Client: The target is a DUF4382 domain-containing protein from Archaea.

Target sequence: MRPENVTLTSLVMNISSVRVHRTGALNLTGEWITLNDTPRTLDIFQLNSITQLSSRSLPEGTINVVRIDVASVTANGSVNLIVPPGHLQAEPNAQVIGGMTTSIVVMPHVVCTGNGKFLLTPDLTASSMTSKD

Starting antibody Fv, numbered sequentially along each chain: VH: DVQLQESGPSLVKPSQTLSLTCSVTGDSITDDAWSWIRKFPGNRLEYMGFVSRDGITEYNPSLKSRISITRDTSKNQYYLDLNSVTTEDTATYYCANFTLDYWGQGTLVTVSA VL: DIVLTQSPATLSVTPGNSVSLSCRASQSIGKRLHWYQQKSHESPRLLIKYASTLHSGIPSRFSGSGSGTDFTLSINSVETEDFGMYFCQQSEQLPWTFGGGTKLEIK

Structure prediction before any mutation:
Amino acid sequence: MRPENVTLTSLVMNISSVRVHRTGALNLTGEWITLNDTPRTLDIFQLNSITQLSSRSLPEGTINVVRIDVASVTANGSVNLIVPPGHLQAEPNAQVIGGMTTSIVVMPHVVCTGNGKFLLTPDLTASSMTSKD
Amino acid sequence: DVQLQESGPSLVKPSQTLSLTCSVTGDSITDDAWSWIRKFPGNRLEYMGFVSRDGITEYNPSLKSRISITRDTSKNQYYLDLNSVTTEDTATYYCANFTLDYWGQGTLVTVSA
Amino acid sequence: DIVLTQSPATLSVTPGNSVSLSCRASQSIGKRLHWYQQKSHESPRLLIKYASTLHSGIPSRFSGSGSGTDFTLSINSVETEDFGMYFCQQSEQLPWTFGGGTKLEIK
């Protein structure tokens, strides 16, 4: 949904970290793994293609959660968007398989409020693919 | 791992303020946004509003200026105040996180003379 | 507000049979539709997020489908523990809204 009489020309996200939650196949109850904790700034409207946020080799298992910690979001250079929980999150249930690469692509969503404000919802749309290295 | 528990009076008189507390354990309330939802007799659910991790609030317009959601980060609690209640505000009140995947047990509040 | 219309209001089923519950939105909501179960004296329990994503810990006999305005929750081989109320909820536009519910009861 787009807000009335507002055209988004930039959406700058200040990302503080990318984390995943992994469950093992046999003997792990699950753990959070930081993929990247180096701050990064992205303007979503300046991307020409899918932009890689993080990549890391992981033990075999299931990635059941991807979380992107967000310090701030600014639209059109000046309008701060609310990220109510301070993070974006998806539940891709993607498999990590030895000798293969699993890609998880996520897409954020902007929602307007009844007062004409905007927020970025924490639930990401996610898709995953596994391919040979 | 995250647990939410509502508390407050079960009976409120018309024209008074309904005040509820949600106690959160297993997570800091500064790490998520937090919602209030109510369920009326007859199984109708209504989303009431939220408070963000930074203390910013958004409310259902149907509640207009009667609703206030606040929090106390030192107690890891957040609160609902609903002013000028009538018998139509009788409902089971739930606290939940923003994406509504963690819910409290609910507390029935009856508004009657 | 986006209105969600659930049907049927009540669905009677013999355990072991499969059922489908409908939720229809008054305008397109993409896949921003979520399904909850609520048993007597319990809080709602998230089953399905984003129309078709099974929530962690939910049995695989539950599934969801649809996009736009028409959505379906399916329960394959209903078990006795599945009886109760089922609600859909949209997160396309605030205020978030819920459907009126479908009661799943034993035949």
């Amino acid at each position: 949904m787009r807000p009335e009489n507002v055209t988004l020309t930039s959406l700058v996200m200040n990302i503080s970290s990318v984390r995943v939650h992994r469950t093992g196949a046999l003997n792990l109850t699950g753990e959070w793994i930081t993929l990247n904790d180096t701050p990064r700034t992205l303007d979503i409207f300046q991307l020409n293609s899918i932009t890689q946020l993080s990549s890391r080799s992981l033990p075999e298992g299931t990635i059941n959660v991807v979380r992107i910690d967000v310090a701030s979001v600014t639209a059109n250079g000046s309008v701060n968007l609310i990220v109510p929980p301070g993070h974006l999150q998806a539940e891709p249930n993607a498999q990590v398989i030895g000798g293969m690469t699993t890609s998880i692509v996520v897409m954020p969503h902007v929602v307007c409020t009844g007062n004409g404000k905007f927020l970025l919802t924490p639930d990401l749309t996610a898709s995953s693919m596994t391919s040979k290295d | 791992d995250v647990q939410l528990q509502e508390s407050g009076p079960s009976l409120v008189k018309p024209s008074q303020t309904l005040s509820l507390t949600c106690s959160v354990t297993g997570d800091s309330i500064t790490d998520d946004a937090w919602s209030w939802i109510r369920k009326f007799p007859g199984n109708r659910l209504e989303y009431m509003g939220f408070v963000s991790r930074d203390g910013i609030t958004e409310y259902n317009p149907s509640l207009k200026s009667r609703i206030s959601i606040t929090r106390d980060t030192s107690k890891n609690q957040y609160y609902l105040d609903l002013n000028s209640v009538t018998t139509e505000d009788t409902a089971t009140y739930y606290c939940a996180n923003f994406t509504l995947d963690y819910w409290g047990q609910g507390t029935l509040v009856t508004v009657s003379a | 507000d986006i209105v969600l219309t659930q049907s049927p209001a009540t669905l009677s089923v013999t355990p072991g049979n499969s059922v489908s519950l409908s939720c229809r939105a008054s305008q397109s909501i993409g896949k921003r539709l979520h399904w909850y179960q609520q048993k007597s004296h319990e809080s709602p329990r998230l089953l399905i997020k984003y129309a078709s994503t099974l929530h962690s810990g939910i049995p695989s006999r539950f599934s969801g489908s649809g996009s736009g305005t028409d959505f379906t929750l399916s329960i394959n081989s209903v078990e006795t523990e599945d009886f109760g109320m089922y609600f859909c909820q949209q997160s396309e536009q605030l205020p978030w809204t819920f459907g009126g519910g479908t009661k799943l009861e034993i035949k």

Consultant: All structures and binding effects here are computational predictions, not experimental measurements.

Client: What does heavy-chain Phe98→Pro do?

Consultant: It is strongly disfavored by the calculation. In CDR-H3, Phe98 rests against the target's Pro84 and Pro122, and with proline no reliable binding pose emerges. Aromatic faces pair well with proline rings, so losing that surface probably hurts, as may the constrained backbone.

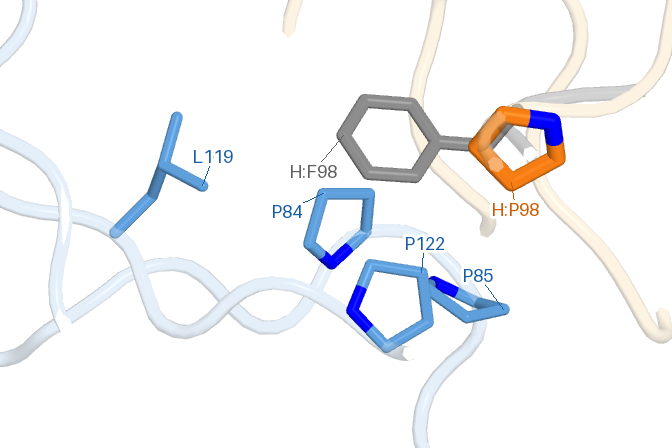
Heavy-chain Phe98→Pro, with the old side chain gray, the new one orange, and target Pro84, Pro85, Leu119 and Pro122 blue. Here and below, any dashes link polar atoms that lie close in one sampled model; the text follows the consensus of the predictions, so the two can differ.

Client: And heavy-chain Ala33→Asp, in CDR-H1?

Consultant: That is predicted to be very harmful. Alanine fits against target Pro84 and Pro85, whereas the aspartate mutant has no dependable placement. A charged group likely pays heavily for shedding water beside these nonpolar rings.

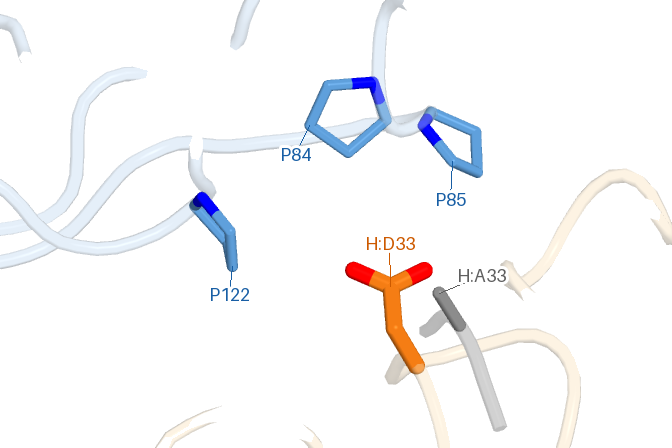
Heavy-chain Ala33→Asp beside target Pro84, Pro85 and Pro122.

Client: How does light-chain Ser91→Thr fare?

Consultant: It is predicted to be harmless, with no gain either. Both residues only graze target Val111 from CDR-L3, so the extra methyl seems to find little to do. We keep serine.

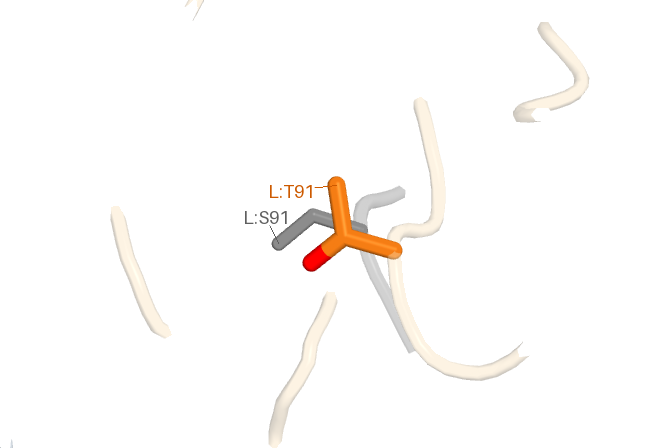
Light-chain Ser91→Thr, with no target residue near enough to draw.

Client: What about heavy-chain Phe50→Ser?

Consultant: The calculation strongly disfavors it. This CDR-H2 phenylalanine lies against target Pro84 and Leu119, and serine leaves the pose uncertain. A small hydroxyl side chain presumably cannot cover that hydrophobic patch.

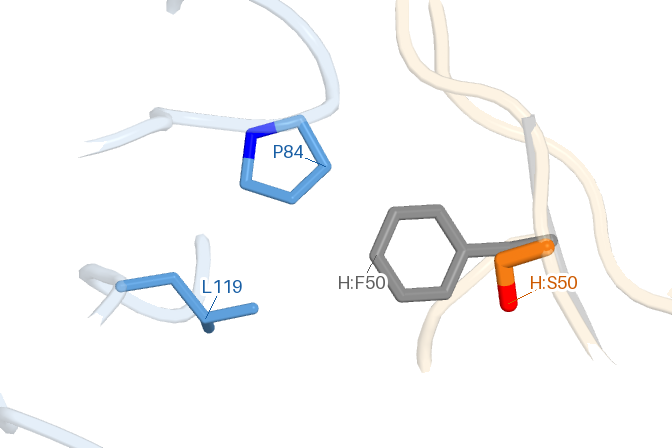
Heavy-chain Phe50→Ser near target Pro84 and Leu119.

Client: What happens with heavy-chain Arg53→His, in the same loop?

Consultant: It is computed to be favorable and enters the working design. Histidine retains arginine's backbone hydrogen bond to target Pro84 and its packing on Pro85 and Gly86, and now packs against Pro84 too. Its compact ring may suit this proline-rich turn.

Elsewhere, heavy-chain Glu58 reaches target Ile82, light-chain Arg32 forms a salt bridge with target Asp123, and heavy-chain Asp101 is no longer near the like-charged target Glu91. These shifts may contribute, although heavy-chain Ala33 and Thr99 lose touch with target Pro85 and Asp123, respectively.

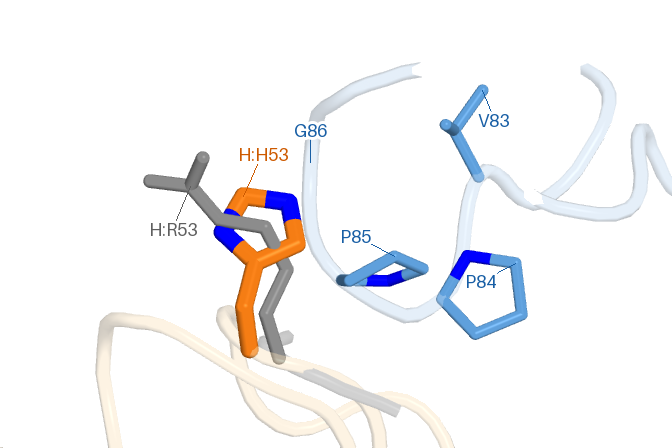
Heavy-chain Arg53→His alongside target Val83, Pro84, Pro85 and Gly86.

Client: How about heavy-chain Phe98→Ser?

Consultant: It is computed to be highly unfavorable. The ring that met target Pro84 and Pro122 is gone, and no convincing pose remains. Since serine lacks proline's backbone constraint, missing packing is the likelier common cause.

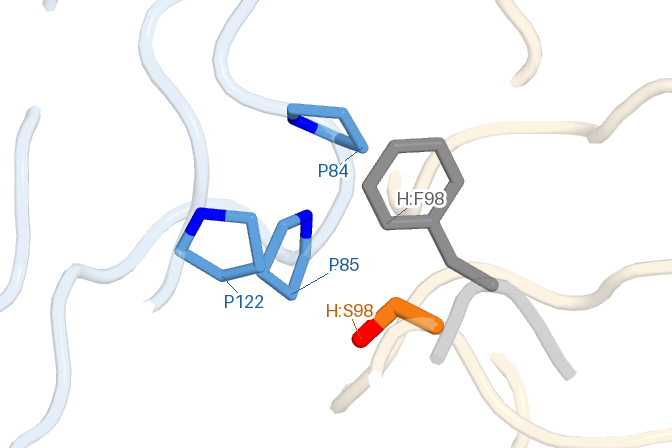
Heavy-chain Phe98→Ser near target Pro84, Pro85 and Pro122.

Client: And heavy-chain Glu58→Asp?

Consultant: This mutation is favored by the calculation, and we carry it forward. Glutamate in CDR-H2 touched target Ile82 and formed a salt bridge with Lys117. Aspartate instead hydrogen-bonds to target Thr113 and Asn115, also packing against Thr113. The heavy-chain Tyr59 backbone gains a hydrogen bond to target Asn115, and heavy-chain Pro61 meets target Gly114. The shorter side chain apparently lets this loop nestle closer, outweighing the lost salt bridge.

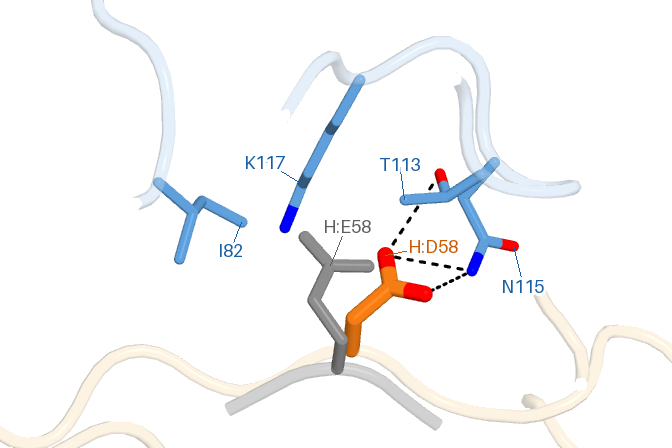
Heavy-chain Glu58→Asp with target Ile82, Thr113, Asn115 and Lys117.

Client: What does light-chain Arg32→Trp do in CDR-L1?

Consultant: It is computed to be about neutral. Both residues hydrogen-bond to and pack against target His109. Tryptophan trades the salt bridge with target Asp123 for packing on Asp123 and Thr125, while light-chain Leu94 picks up target Val111. The gains and loss seem to cancel, so the working design keeps arginine.

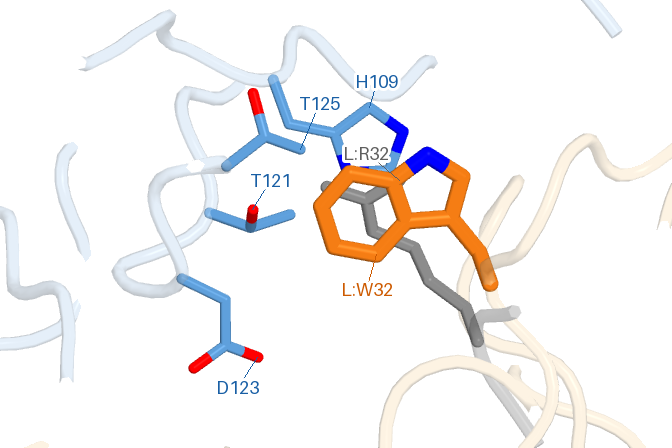
Light-chain Arg32→Trp with target His109, Thr121, Asp123 and Thr125.

Client: What about light-chain Glu92→His?

Consultant: The calculation disfavors this mutant. Glutamate in CDR-L3 brushes target His109 and Val111, and histidine brushes only Val111. Such faint contacts do not really explain the result.

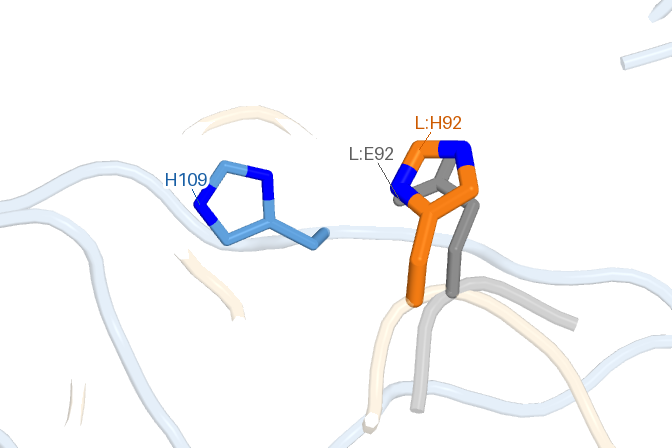
Light-chain Glu92→His near target His109.

Client: How does heavy-chain Ser52→Asn turn out?

Consultant: It is predicted to be very harmful. Either residue contacts target Pro84 from CDR-H2, but with asparagine, neighboring heavy-chain His53 loses its backbone hydrogen bond to that proline. The larger side chain probably nudges the loop out of position.

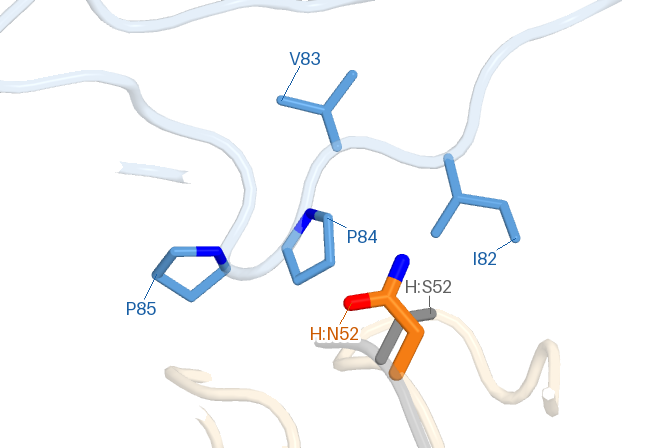
Heavy-chain Ser52→Asn beside target Ile82, Val83, Pro84 and Pro85.

Client: What if light-chain Arg32→Trp and Tyr50→Arg come together?

Consultant: The pair is predicted to be helpful, and both join the working design. Trp32 again keeps the target His109 contacts and exchanges the Asp123 salt bridge for packing on Asp123 and Thr125, with light-chain Leu94 reaching target Val111. In CDR-L2, Tyr50 simply lay against target Asp123. Arg50 keeps that contact and forms salt bridges with both Asp123 and Glu91.

Since Trp32 alone was neutral, the new charge pairing plausibly makes the difference. Arg50 has no mutant of its own, however, so its benefit may depend on Trp32.

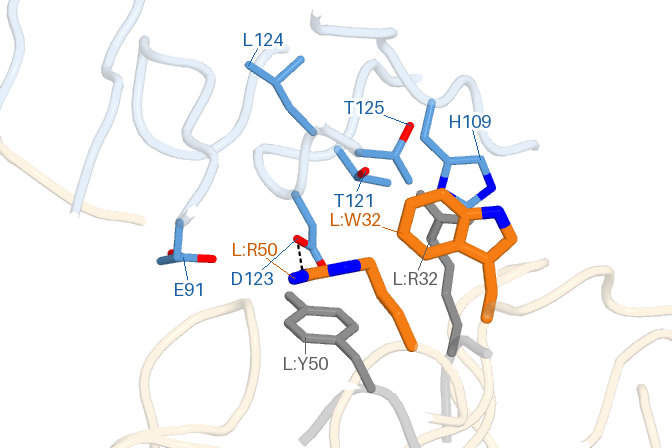
Light-chain Arg32→Trp and Tyr50→Arg with target Glu91, His109, Thr121, Asp123, Leu124 and Thr125.

Client: And heavy-chain Thr57→Ala with light-chain Arg50→Pro?

Consultant: Together they are computed to be unfavorable. Heavy-chain position 57 has no lasting target contact either way. Proline gives up Arg50's packing and both salt bridges. Light-chain Lys49 also loses its salt bridge to target Glu91, and heavy-chain Asp58 its hydrogen bond to target Thr113. Leaving the acidic patch unpaired is a plausible cause, but the two mutations cannot be separated.

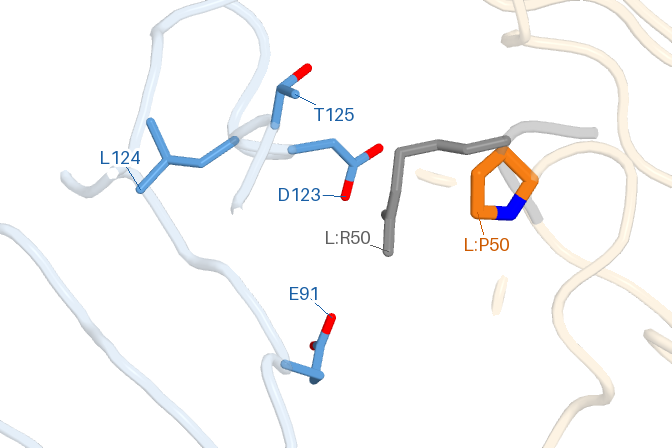
Light-chain Arg50→Pro near target Glu91, Asp123, Leu124 and Thr125.

Client: What about heavy-chain Asp58→Gly with light-chain Lys49→Gly?

Consultant: The calculation strongly disfavors this combination. Neither glycine holds a contact, so Asp58's bonds to target Thr113 and Asn115 vanish, as does the salt bridge from framework Lys49 to target Glu91. Heavy-chain Tyr59 and Pro61 also release the target, and light-chain Arg50 stops packing on target Asp123. Two polar anchors go at once, leaving each one's share unknown.

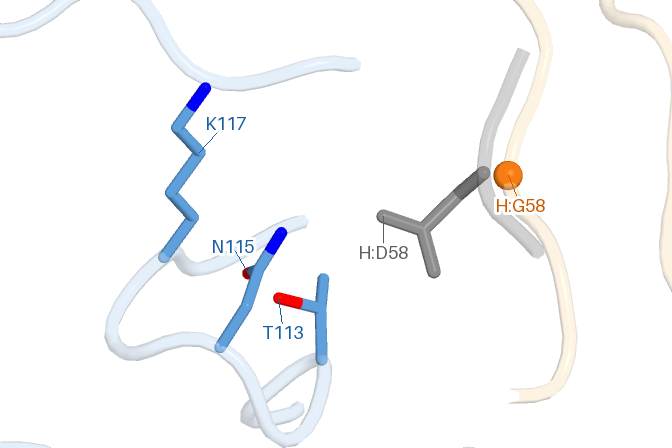
Heavy-chain Asp58→Gly near target Thr113, Asn115 and Lys117.

Client: How does heavy-chain His53→Tyr compare?

Consultant: It is predicted to be harmless but no better, so histidine stays. Tyrosine preserves the backbone hydrogen bond to target Pro84 and the packing on Pro85 and Gly86, though not the packing on Pro84. Either ring seems adequate against this turn.

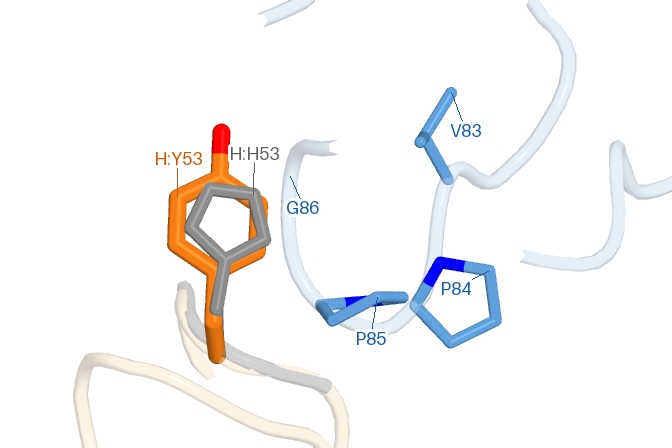
Heavy-chain His53→Tyr alongside target Val83, Pro84, Pro85 and Gly86.

Client: And heavy-chain Phe50→Ile?

Consultant: That is computed to be highly unfavorable. Phenylalanine here spans target Ile82, Pro84 and Leu119, while isoleucine reaches only Pro84. Heavy-chain His53 gains a hydrogen bond to the target's Val83 backbone, but light-chain Glu92 loses one to target His109, and light-chain Trp96 leaves target Val111. Taken with the serine result, this suggests the position needs a broad ring as well as hydrophobicity.

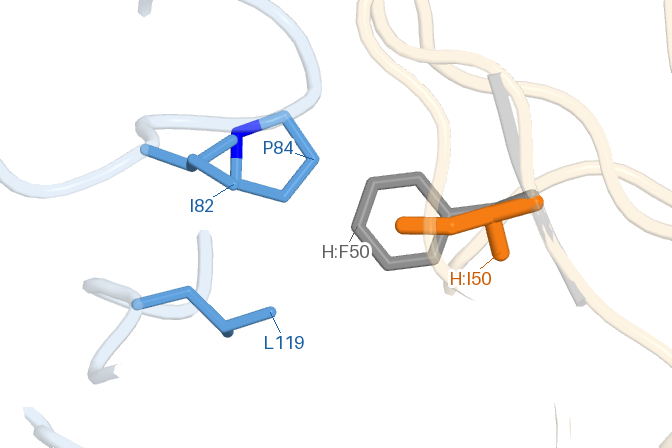
Heavy-chain Phe50→Ile with target Ile82, Pro84 and Leu119.

Client: What does heavy-chain Phe98→Glu do?

Consultant: It is disfavored by the calculation. Phenylalanine now covers target Pro84, Leu119 and Pro122, of which glutamate keeps only Pro84. Light-chain Leu94 also loses a backbone hydrogen bond to target Gly114. Like proline and serine, glutamate probably fills this nonpolar site poorly.

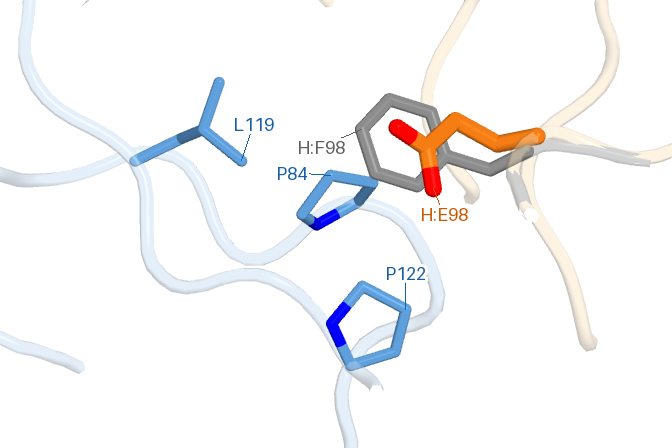
Heavy-chain Phe98→Glu with target Pro84, Leu119 and Pro122.

Client: Which design comes out best overall?

Consultant: The one carrying heavy-chain Arg53→His and Glu58→Asp with light-chain Arg32→Trp and Tyr50→Arg. The calculation favors it strongly over the start, with moderate confidence in the modelled interface.

Its sequence: VH: DVQLQESGPSLVKPSQTLSLTCSVTGDSITDDAWSWIRKFPGNRLEYMGFVSHDGITDYNPSLKSRISITRDTSKNQYYLDLNSVTTEDTATYYCANFTLDYWGQGTLVTVSA VL: DIVLTQSPATLSVTPGNSVSLSCRASQSIGKWLHWYQQKSHESPRLLIKRASTLHSGIPSRFSGSGSGTDFTLSINSVETEDFGMYFCQQSEQLPWTFGGGTKLEIK

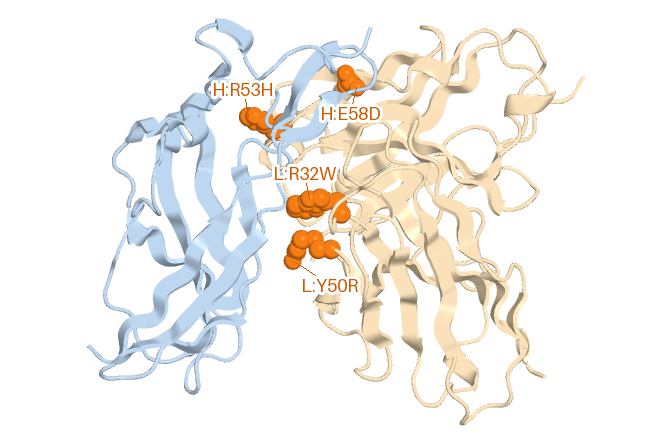
The whole final complex, with the target pale blue, the binder pale orange and side chains that differ from the start as orange spheres.

Client: So what does this target want from a binder?

Consultant: The predictions favor aromatic cover for the nonpolar patch around target Pro84, Leu119 and Pro122, supplied by heavy-chain Phe50 and Phe98. Beside it, they favor small residues at heavy-chain 33 and 52, and histidine or tyrosine at 53, with its backbone bonded to target Pro84.

Around that core, they favor a short aspartate at heavy-chain 58 for target Thr113 and Asn115, and positive light-chain Lys49 and Arg50 facing the acidic Glu91 and Asp123 patch. Light-chain Trp32, in company with Arg50, and Glu92 engage target His109, while light-chain Leu94 adds packing and backbone bonds along target Val111 to Gly114.

The predictions argue against replacing either phenylalanine with something smaller or polar, putting an acid at heavy-chain 33, crowding heavy-chain 52, or stripping away the polar anchors around the core.